Side-chain replacements in a nanobody against an Asgard zinc beta-ribbon protein

The target was a PF0610-like, rubredoxin-like zinc beta-ribbon domain-containing protein from the Asgard group, possibly just one domain of it: MSDLEEEKTWETRKERLINLLINKGAVIDLRTSLREMEYSNKKTLIHDIKSIAMTLKNKGITLTVYPPRCIACGFIFQQTIQSLKIPSKCPKCREQRIEWPSITIKKRKQK

The starting binder was a nanobody of 119 residues: QVQLAETGGGLVQPGGARTLSCAASESNIIIVLSGWYRQAPGKPRELVAEILGYGQTTYGDSLKGRFTISRDNAANTVNLQMNNLAPEDTALYYCNAQVFYPSGVVDYWGQGTQVTVSS

The two are predicted to dock like this:
């Protein structure tokens, strides 16, 4: 695949993510998004989300992270958008049953 | 090159109503924020209303309740409904759209449409 086609493909996925966040007001489940948007790996998905978050922050628009959670013991992986990651193992109980994070646009209070 | 076209301005009687519409020249763009601003003679431009792409709205001081911003997906427009107009609402009303591109967000402005409330 040419470099131009790869670059355009990645920009298209970023456009799909921003459209879901902005025009659909969606909560983006990272597990579902990885599969449905045909990302090859978790790192590329997280990179695109952080890139979008930075672009939106410059316009005063922030994202909310619903953090990962261990399904076995309930441990919550506190995260910001900047520290966003998809853990594979719980640090408390060592189980590998992790609910992946989700993101959405932070709702703004109306004056 | 995106161009914004405002319509709906004109002369209106006090207590009257008016709907302003803003249409973008391109339909394949991702608008993050749309808004209406106004500028009265001798005053700075001020926010009237803005709408985030999924419908979250913000209004200028004392305009909520009289003015309503909305998106019309069928007409692909951003509309400002203005009710109970008063002479102090007389101004040039501008449409703004902030469009997402992979390279960043770009602001576009219309040329403005005049609303004049006679006394």
């Amino acid at each position: 695949m040419s470099d131009l086609e790869e670059e355009k493909t990645w920009e298209t996925r970023k456009e799909r993510l921003i459209n879901l966040l902005i025009n659909k007001g969606a909560v983006i489940d990272l597990r579902t998004s990885l599969r449905e948007m045909e990302y090859s790996n978790k790192k590329t998905l997280i990179h695109d989300i952080k890139s979008i978050a930075m672009t939106l922050k410059n316009k005063g628009i922030t994202l909310t992270v619903y953090p990962p959670r261990c399904i076995a013991c309930g441990f919550i992986f506190q995260q910001t958008i900047q520290s966003l990651k998809i853990p594979s193992k719980c640090p408390k109980c060592r189980e590998q049953r992790i609910e992946w994070p989700s993101i959405t646009i932070k709702k703004r209070k109306q004056k | 090159q995106v161009q914004l076209a405002e319509t709906g301005g004109g002369l209106v009687q006090p207590g009257g109503a008016r709907t302003l519409s803003c249409a973008a020249s391109e339909s394949n763009i991702i608008i993050v924020l749309s808004g209406w601003y106004r500028q009265a003679p001798g005053k700075p431009r001020e926010l009237v209303a803005e709408i985030l792409g999924y419908g979250q709205t913000t209004y200028g001081d004392s305009l909520k309740g009289r003015f309503t911003i909305s998106r019309d997906n069928a007409a692909n427009t951003v509309n400002l409904q203005m009710n109970n107009l008063a002479p102090e609402d007389t101004a040039l009303y501008y449409c703004n759209a902030q469009v997402f591109y992979p390279s960043g967000v770009v602001d576009y402005w219309g040329q403005g449409t005049q609303v004049t409330v006679s006394s």

The site included a helical stretch of the target bearing E15, I18, N19, I22 and N23, with W10 and E11 in the loop before it. Another helix supplied T55, L56 and K59, followed by I61 in a loop, and near the C-terminus lay I105, K107, R108 and Q110. The surface thus mixed hydrophobic side chains with polar and charged ones, and the nanobody met it mainly through its three binding loops, CDR1, CDR2 and CDR3.

Nothing was assayed, and all structures and effects on binding are a model's predictions. Residues are numbered sequentially along each chain, without an antibody numbering scheme. Every replacement was made in the binder, and each mutant was compared with the baseline, the best design up to that point.

Mutant 1. D107T replaced a CDR3 aspartate that formed a salt bridge with the target's K59. Predicted binding was much weaker, and the model could not place the binder with confidence. Threonine is short and uncharged, so losing the partner for the lysine's positive charge was the likely cause.

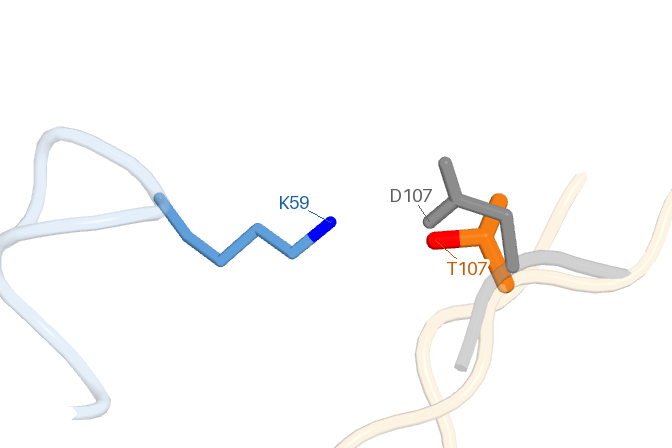
D107T near target K59, overlaid on the baseline pose, with the old side chain gray, the new one orange and target residues blue. Here and below, any dashes link polar atoms that lie close in one sampled model; the text counts only contacts that most of the models share.

Mutant 2. T58Q lengthened a CDR2 residue that only grazed the target's Q110. Predicted binding was essentially unchanged. The glutamine lay against target R108, and binder L52 picked up target I22, but these contacts apparently added little, and the baseline kept its threonine.

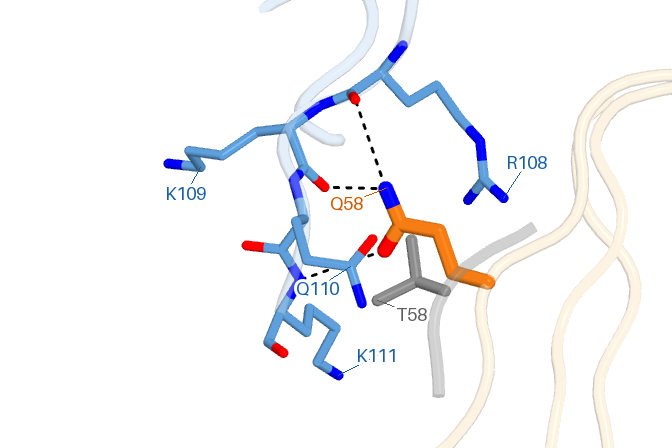
T58Q beside target residues R108 to K111.

Mutant 3. F100N exchanged a CDR3 phenylalanine that rested on the target's I18 and T55. By the model, this mutant was far less likely to bind, and no reliable complex emerged. The ring had spanned two helices, and a small polar amide probably could not cover the same nonpolar surface.

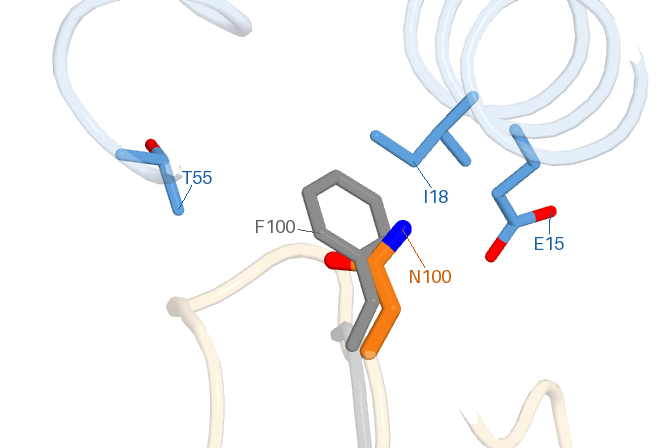
F100N overlaid on the baseline pose, with target E15, I18 and T55.

Mutant 4. Y54R and Q56N were made together in CDR2. Y54 had a backbone-to-backbone hydrogen bond with the target's I22 and touched its G25, while Q56 lay along target K107 and hydrogen-bonded to the backbone of R108. Predicted binding was far weaker, with no dependable pose. Arginine added positive charge near a basic part of the target, and asparagine may have been too short for the hydrogen bond, but their effects could not be separated.

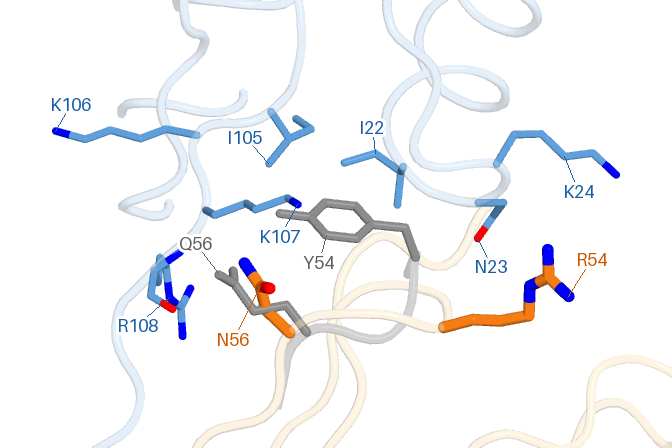
Y54R and Q56N overlaid on the baseline pose, with target I22 to K24 and I105 to R108.

Mutant 5. G53I and Y59H altered two CDR2 residues, a glycine that brushed the target's I22 and N23 and a tyrosine with no consistent target contact. The model judged binding much less likely and settled on no clear arrangement. Isoleucine may have crowded the helix, although the histidine could equally have been responsible.

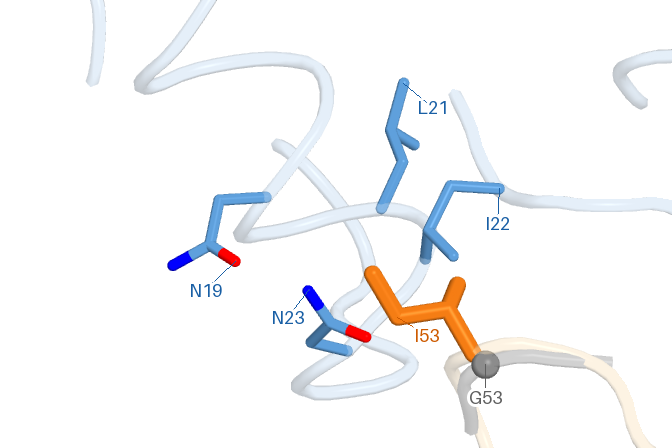
G53I overlaid on the baseline pose, with target N19, L21, I22 and N23.

Mutant 6. P102V replaced a CDR3 proline that sat against the target's E11 and E15. Predicted binding stayed about level, and the baseline stood. Valine made only glancing contact with E11; binder I30 lost target I18, while binder L52 gained target I22. Neither the proline ring nor its packing seemed essential.

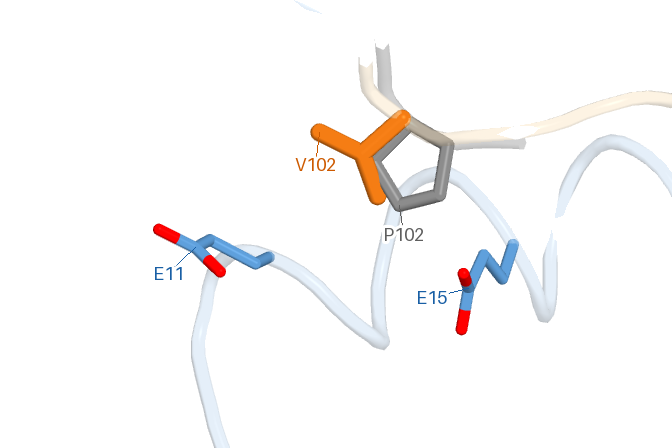
P102V with target E11 and E15.

Mutant 7. L52T changed the CDR2 leucine that packed against the target's I61. The mutant was much less likely to bind, by the model, and its position on the target was uncertain. Threonine is shorter and carries a hydroxyl, so it probably left a gap in a hydrophobic contact that leucine had filled.

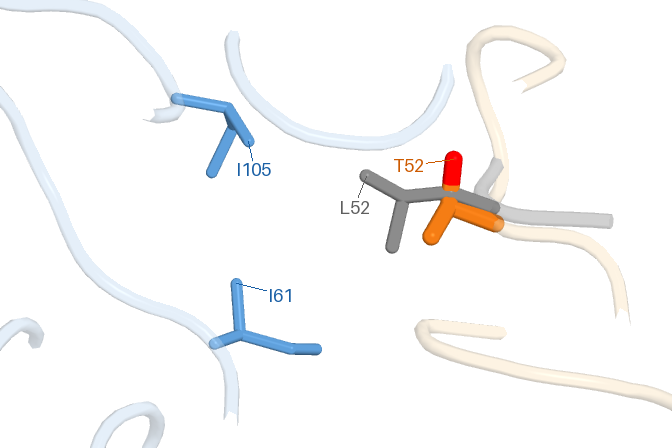
L52T with target I61 and I105.

Mutant 8. G53P changed only the CDR2 glycine lying close to the target's I22 and N23. Predicted binding became far weaker, without a trustworthy pose. Glycine takes little room and permits backbone angles that other residues resist. A need for either property would explain this result and fit the earlier mutant containing G53I.

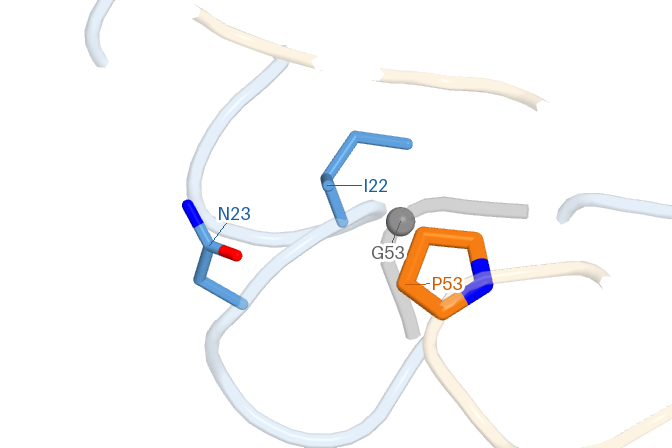
G53P with target I22 and N23.

Mutant 9. Y59P and V105G combined a change at the CDR2 tyrosine, which had no regular target partner, with one at a CDR3 valine that touched the target's K59. Binding was predicted to be much weaker, and the complex was poorly defined. Proline might have distorted the backbone, and glycine removed a packing surface; either could have done the damage.

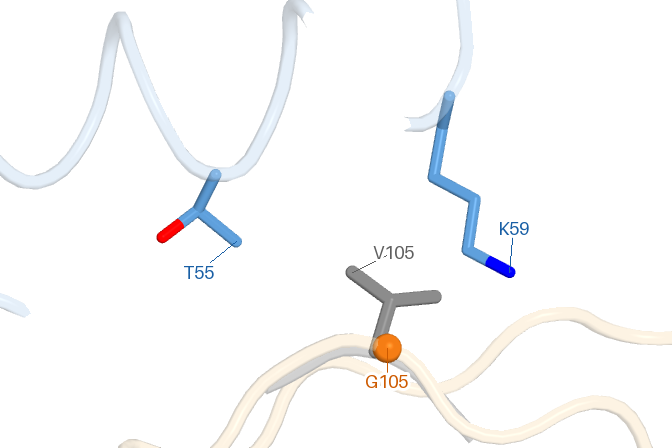
V105G overlaid on the baseline pose, with target T55 and K59.

Mutant 10. V105F enlarged the same CDR3 valine beside the target's K59. Predicted binding was stronger, and this mutant became the baseline. The phenylalanine reached target T55 and L56 as well as K59. Binder Q98 gained a hydrogen bond to that lysine and binder L52 met target I22, although binder I30 left target I18. The ring probably covered helix surface that valine could not reach, including the nonpolar stem of the lysine.

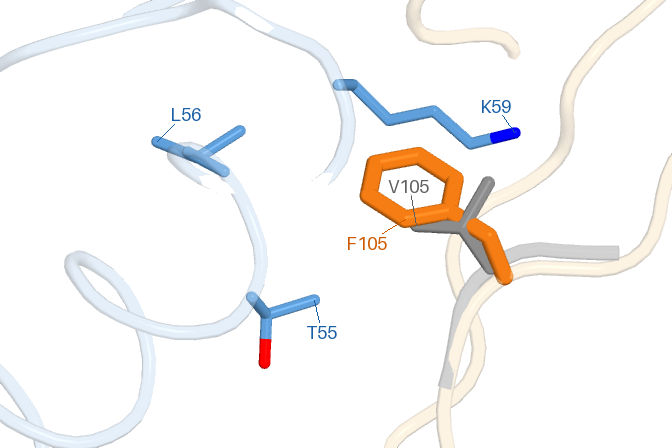
V105F with target T55, L56 and K59.

Mutant 11. E50W replaced the CDR2 glutamate that paired with the target's R108 in a salt bridge. The model found this mutant far less likely to bind and gave no firm placement. Tryptophan both removed a complementary charge and added considerable bulk, and either might have disturbed the fit around the arginine.

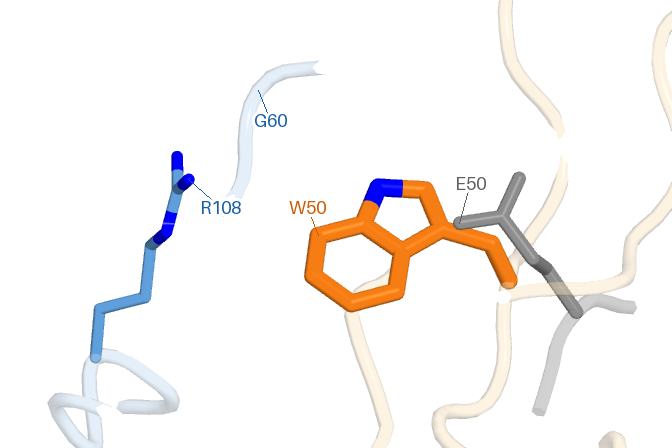
E50W with target G60 and R108.

Mutant 12. Q98L altered a CDR3 glutamine that both hydrogen-bonded to and lay against the target's K59. Predicted binding was weaker. Leucine kept the packing but could not form the hydrogen bond, the likely source of the loss. Binder E50 gained packing against target R108, but binder L33, L52 and F100 lost their contacts with target I61, I22 and T55, respectively.

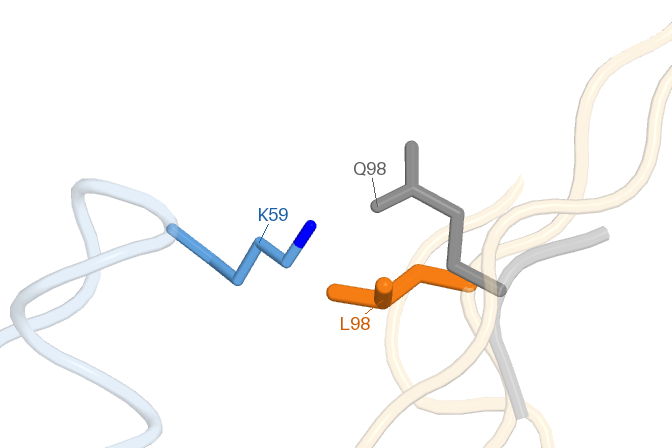
Q98L with target K59.

Mutant 13. Y59S shortened the CDR2 tyrosine, whose backbone in this baseline hydrogen-bonded to the target's Q110. Predicted binding was much weaker, and no convincing complex formed. The contacts did not explain this, since serine has the same backbone groups. The tyrosine may instead have supported the nanobody's own structure.

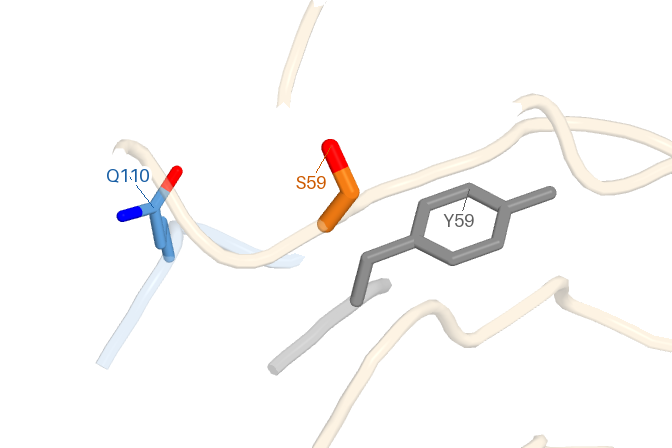
Y59S with target Q110.

Mutant 14. Y59F and F100I were made together. The CDR2 tyrosine had its backbone bond to target Q110, and the CDR3 phenylalanine touched target E15, I18 and T55. By the model, binding was far less likely. The binder shifted, and F59 had no lasting target contact. I100 made a backbone hydrogen bond to target W10 and packed against W10, I18, T55 and L56, while binder P102 reached target K8 to W10. However, binder L33 and L52 both lost target I61, and L52 also lost I22. The new contacts seemed a poor trade for that hydrophobic packing, though neither replacement could be singled out.

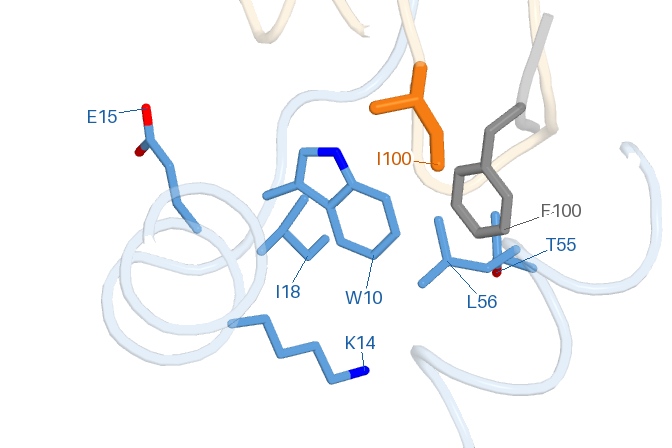
F100I with target W10, K14, E15, I18, T55 and L56.

Mutant 15. Y54S and Y59A replaced two CDR2 tyrosines, the first now resting on the target's N23 and the second bonded through its backbone to target Q110. Far weaker binding was predicted, with the pose left unresolved. Because shortening Y59 alone had been so costly, this mutant said little about Y54.

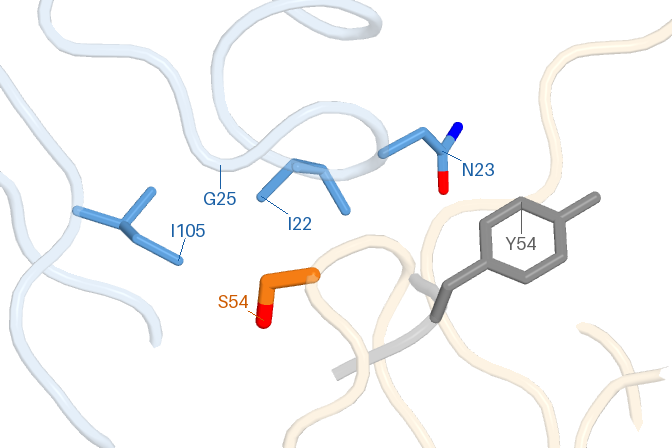
Y54S overlaid on the baseline pose, with target I22, N23, G25 and I105.

Mutant 16. E50Q and Q56T changed two CDR2 partners of the target's R108. E50 made the salt bridge, and Q56 bonded to the arginine's backbone while lying along target K107. The pair made binding much less likely, by the model, and yielded no reliable pose. Losing charge at one position and reach at the other may have loosened the hold on this basic loop, but the share of each was unknown.

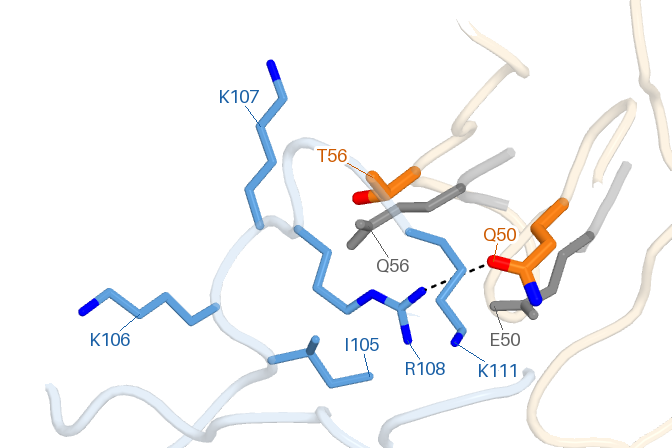
E50Q and Q56T with target I105 to R108 and K111.

Mutant 17. L33F and G55T changed a CDR1 leucine that packed against the target's I61 and a CDR2 glycine with no persistent target contact. Predicted binding was stronger, and both replacements passed into the baseline. F33 touched target R108 as well as I61, whereas the binder's new T55 still had no steady partner. Binder I31 gained a backbone hydrogen bond to target N23. Binder E50 lost its salt bridge, which was evidently dispensable here, and binder Q98 lost its packing on target K59. An aromatic ring suits the flat charged group of arginine and may have helped, but neither replacement was tested alone.

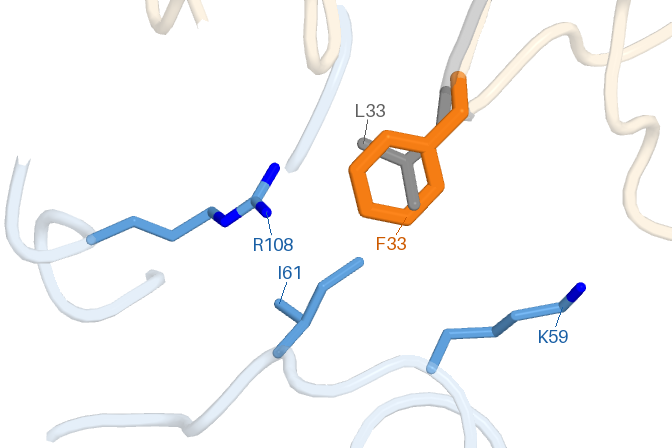
L33F with target K59, I61 and R108.

Mutant 18. Q98L was made again in the new baseline, where the CDR3 glutamine still hydrogen-bonded to the target's K59. The model predicted weaker binding. Leucine merely lay against the lysine, and the pose moved. Binder L52 traded target I22 for I105 and K106, and binder Q56 bonded to the backbone of target I105, while binder I30 and I31 lost target N19 and N23, respectively. The repeated result suggested that the glutamine's hydrogen bond helped hold the binder in place.

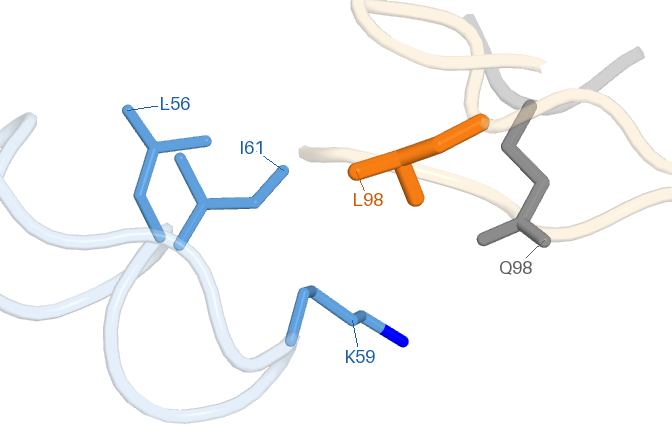
Q98L with target L56, K59 and I61.

Mutant 19. F100I, this time alone, replaced the CDR3 ring that touched the target's E15, I18 and T55. The mutant was less likely to bind, by the model. Isoleucine kept I18 and T55, lost E15, and engaged target W10 through packing and a backbone hydrogen bond. Binder I30 gained target I18, and binder Y101 and P102 reached target K8, but binder N28, I31 and P102 lost target W10, N23 and E15, respectively. Taken with F100N, this suggested that the position needed the ring's size and shape as well as its hydrophobicity.

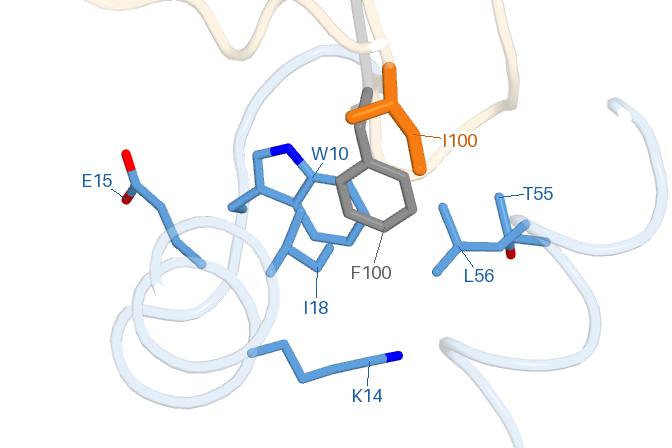
F100I with target W10, K14, E15, I18, T55 and L56.

The best design overall was mutant 17, which carried L33F, G55T and V105F. Its predicted binding was much stronger than that of the starting nanobody, although the modelled interface was only moderately confident.

Its sequence was: QVQLAETGGGLVQPGGARTLSCAASESNIIIVFSGWYRQAPGKPRELVAEILGYTQTTYGDSLKGRFTISRDNAANTVNLQMNNLAPEDTALYYCNAQVFYPSGFVDYWGQGTQVTVSS

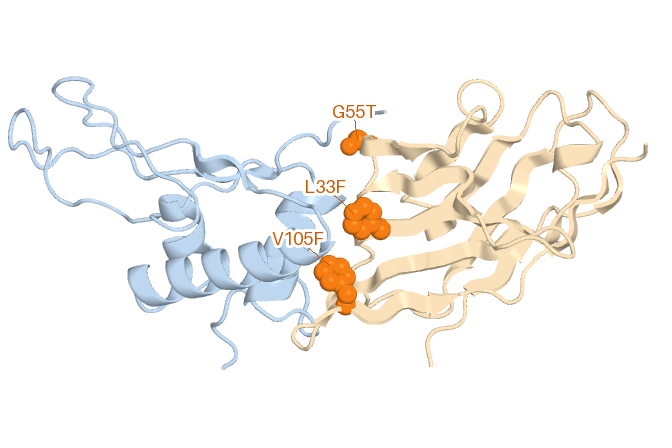
The final complex, with the target pale blue, the binder pale orange and side chains that differ from the start as orange spheres.

For this target, the predictions favored broad nonpolar coverage of the helices and the adjoining loop. In the binder, that meant phenylalanine at 100 against target E15, I18 and T55, phenylalanine at 105 against target T55 and K59, and leucine at 52 against target I22, I61 and R108. Phenylalanine at binder position 33, beside target I61 and R108, was favored only as tested with G55T. The target's K59 was best served by polar partners alongside the ring, namely a salt bridge from binder D107 and a hydrogen bond from binder Q98. Hydrogen bonds from binder I31 and R71 to target N23, and from binder Q56 to the backbone of target R108, also supported the modelled interface, though none was tested in isolation.

The predictions also favored keeping the binder's G53 and Y59 despite their sparse contacts, whereas positions 58 and 102 each tolerated the one replacement tried. They argued against small polar residues at binder positions 52 and 100, isoleucine at 100, tryptophan at 50, and removing either polar partner of the target's K59. Extra contacts toward the target's N-terminus did not make up for losses around its I22, N23 and I61.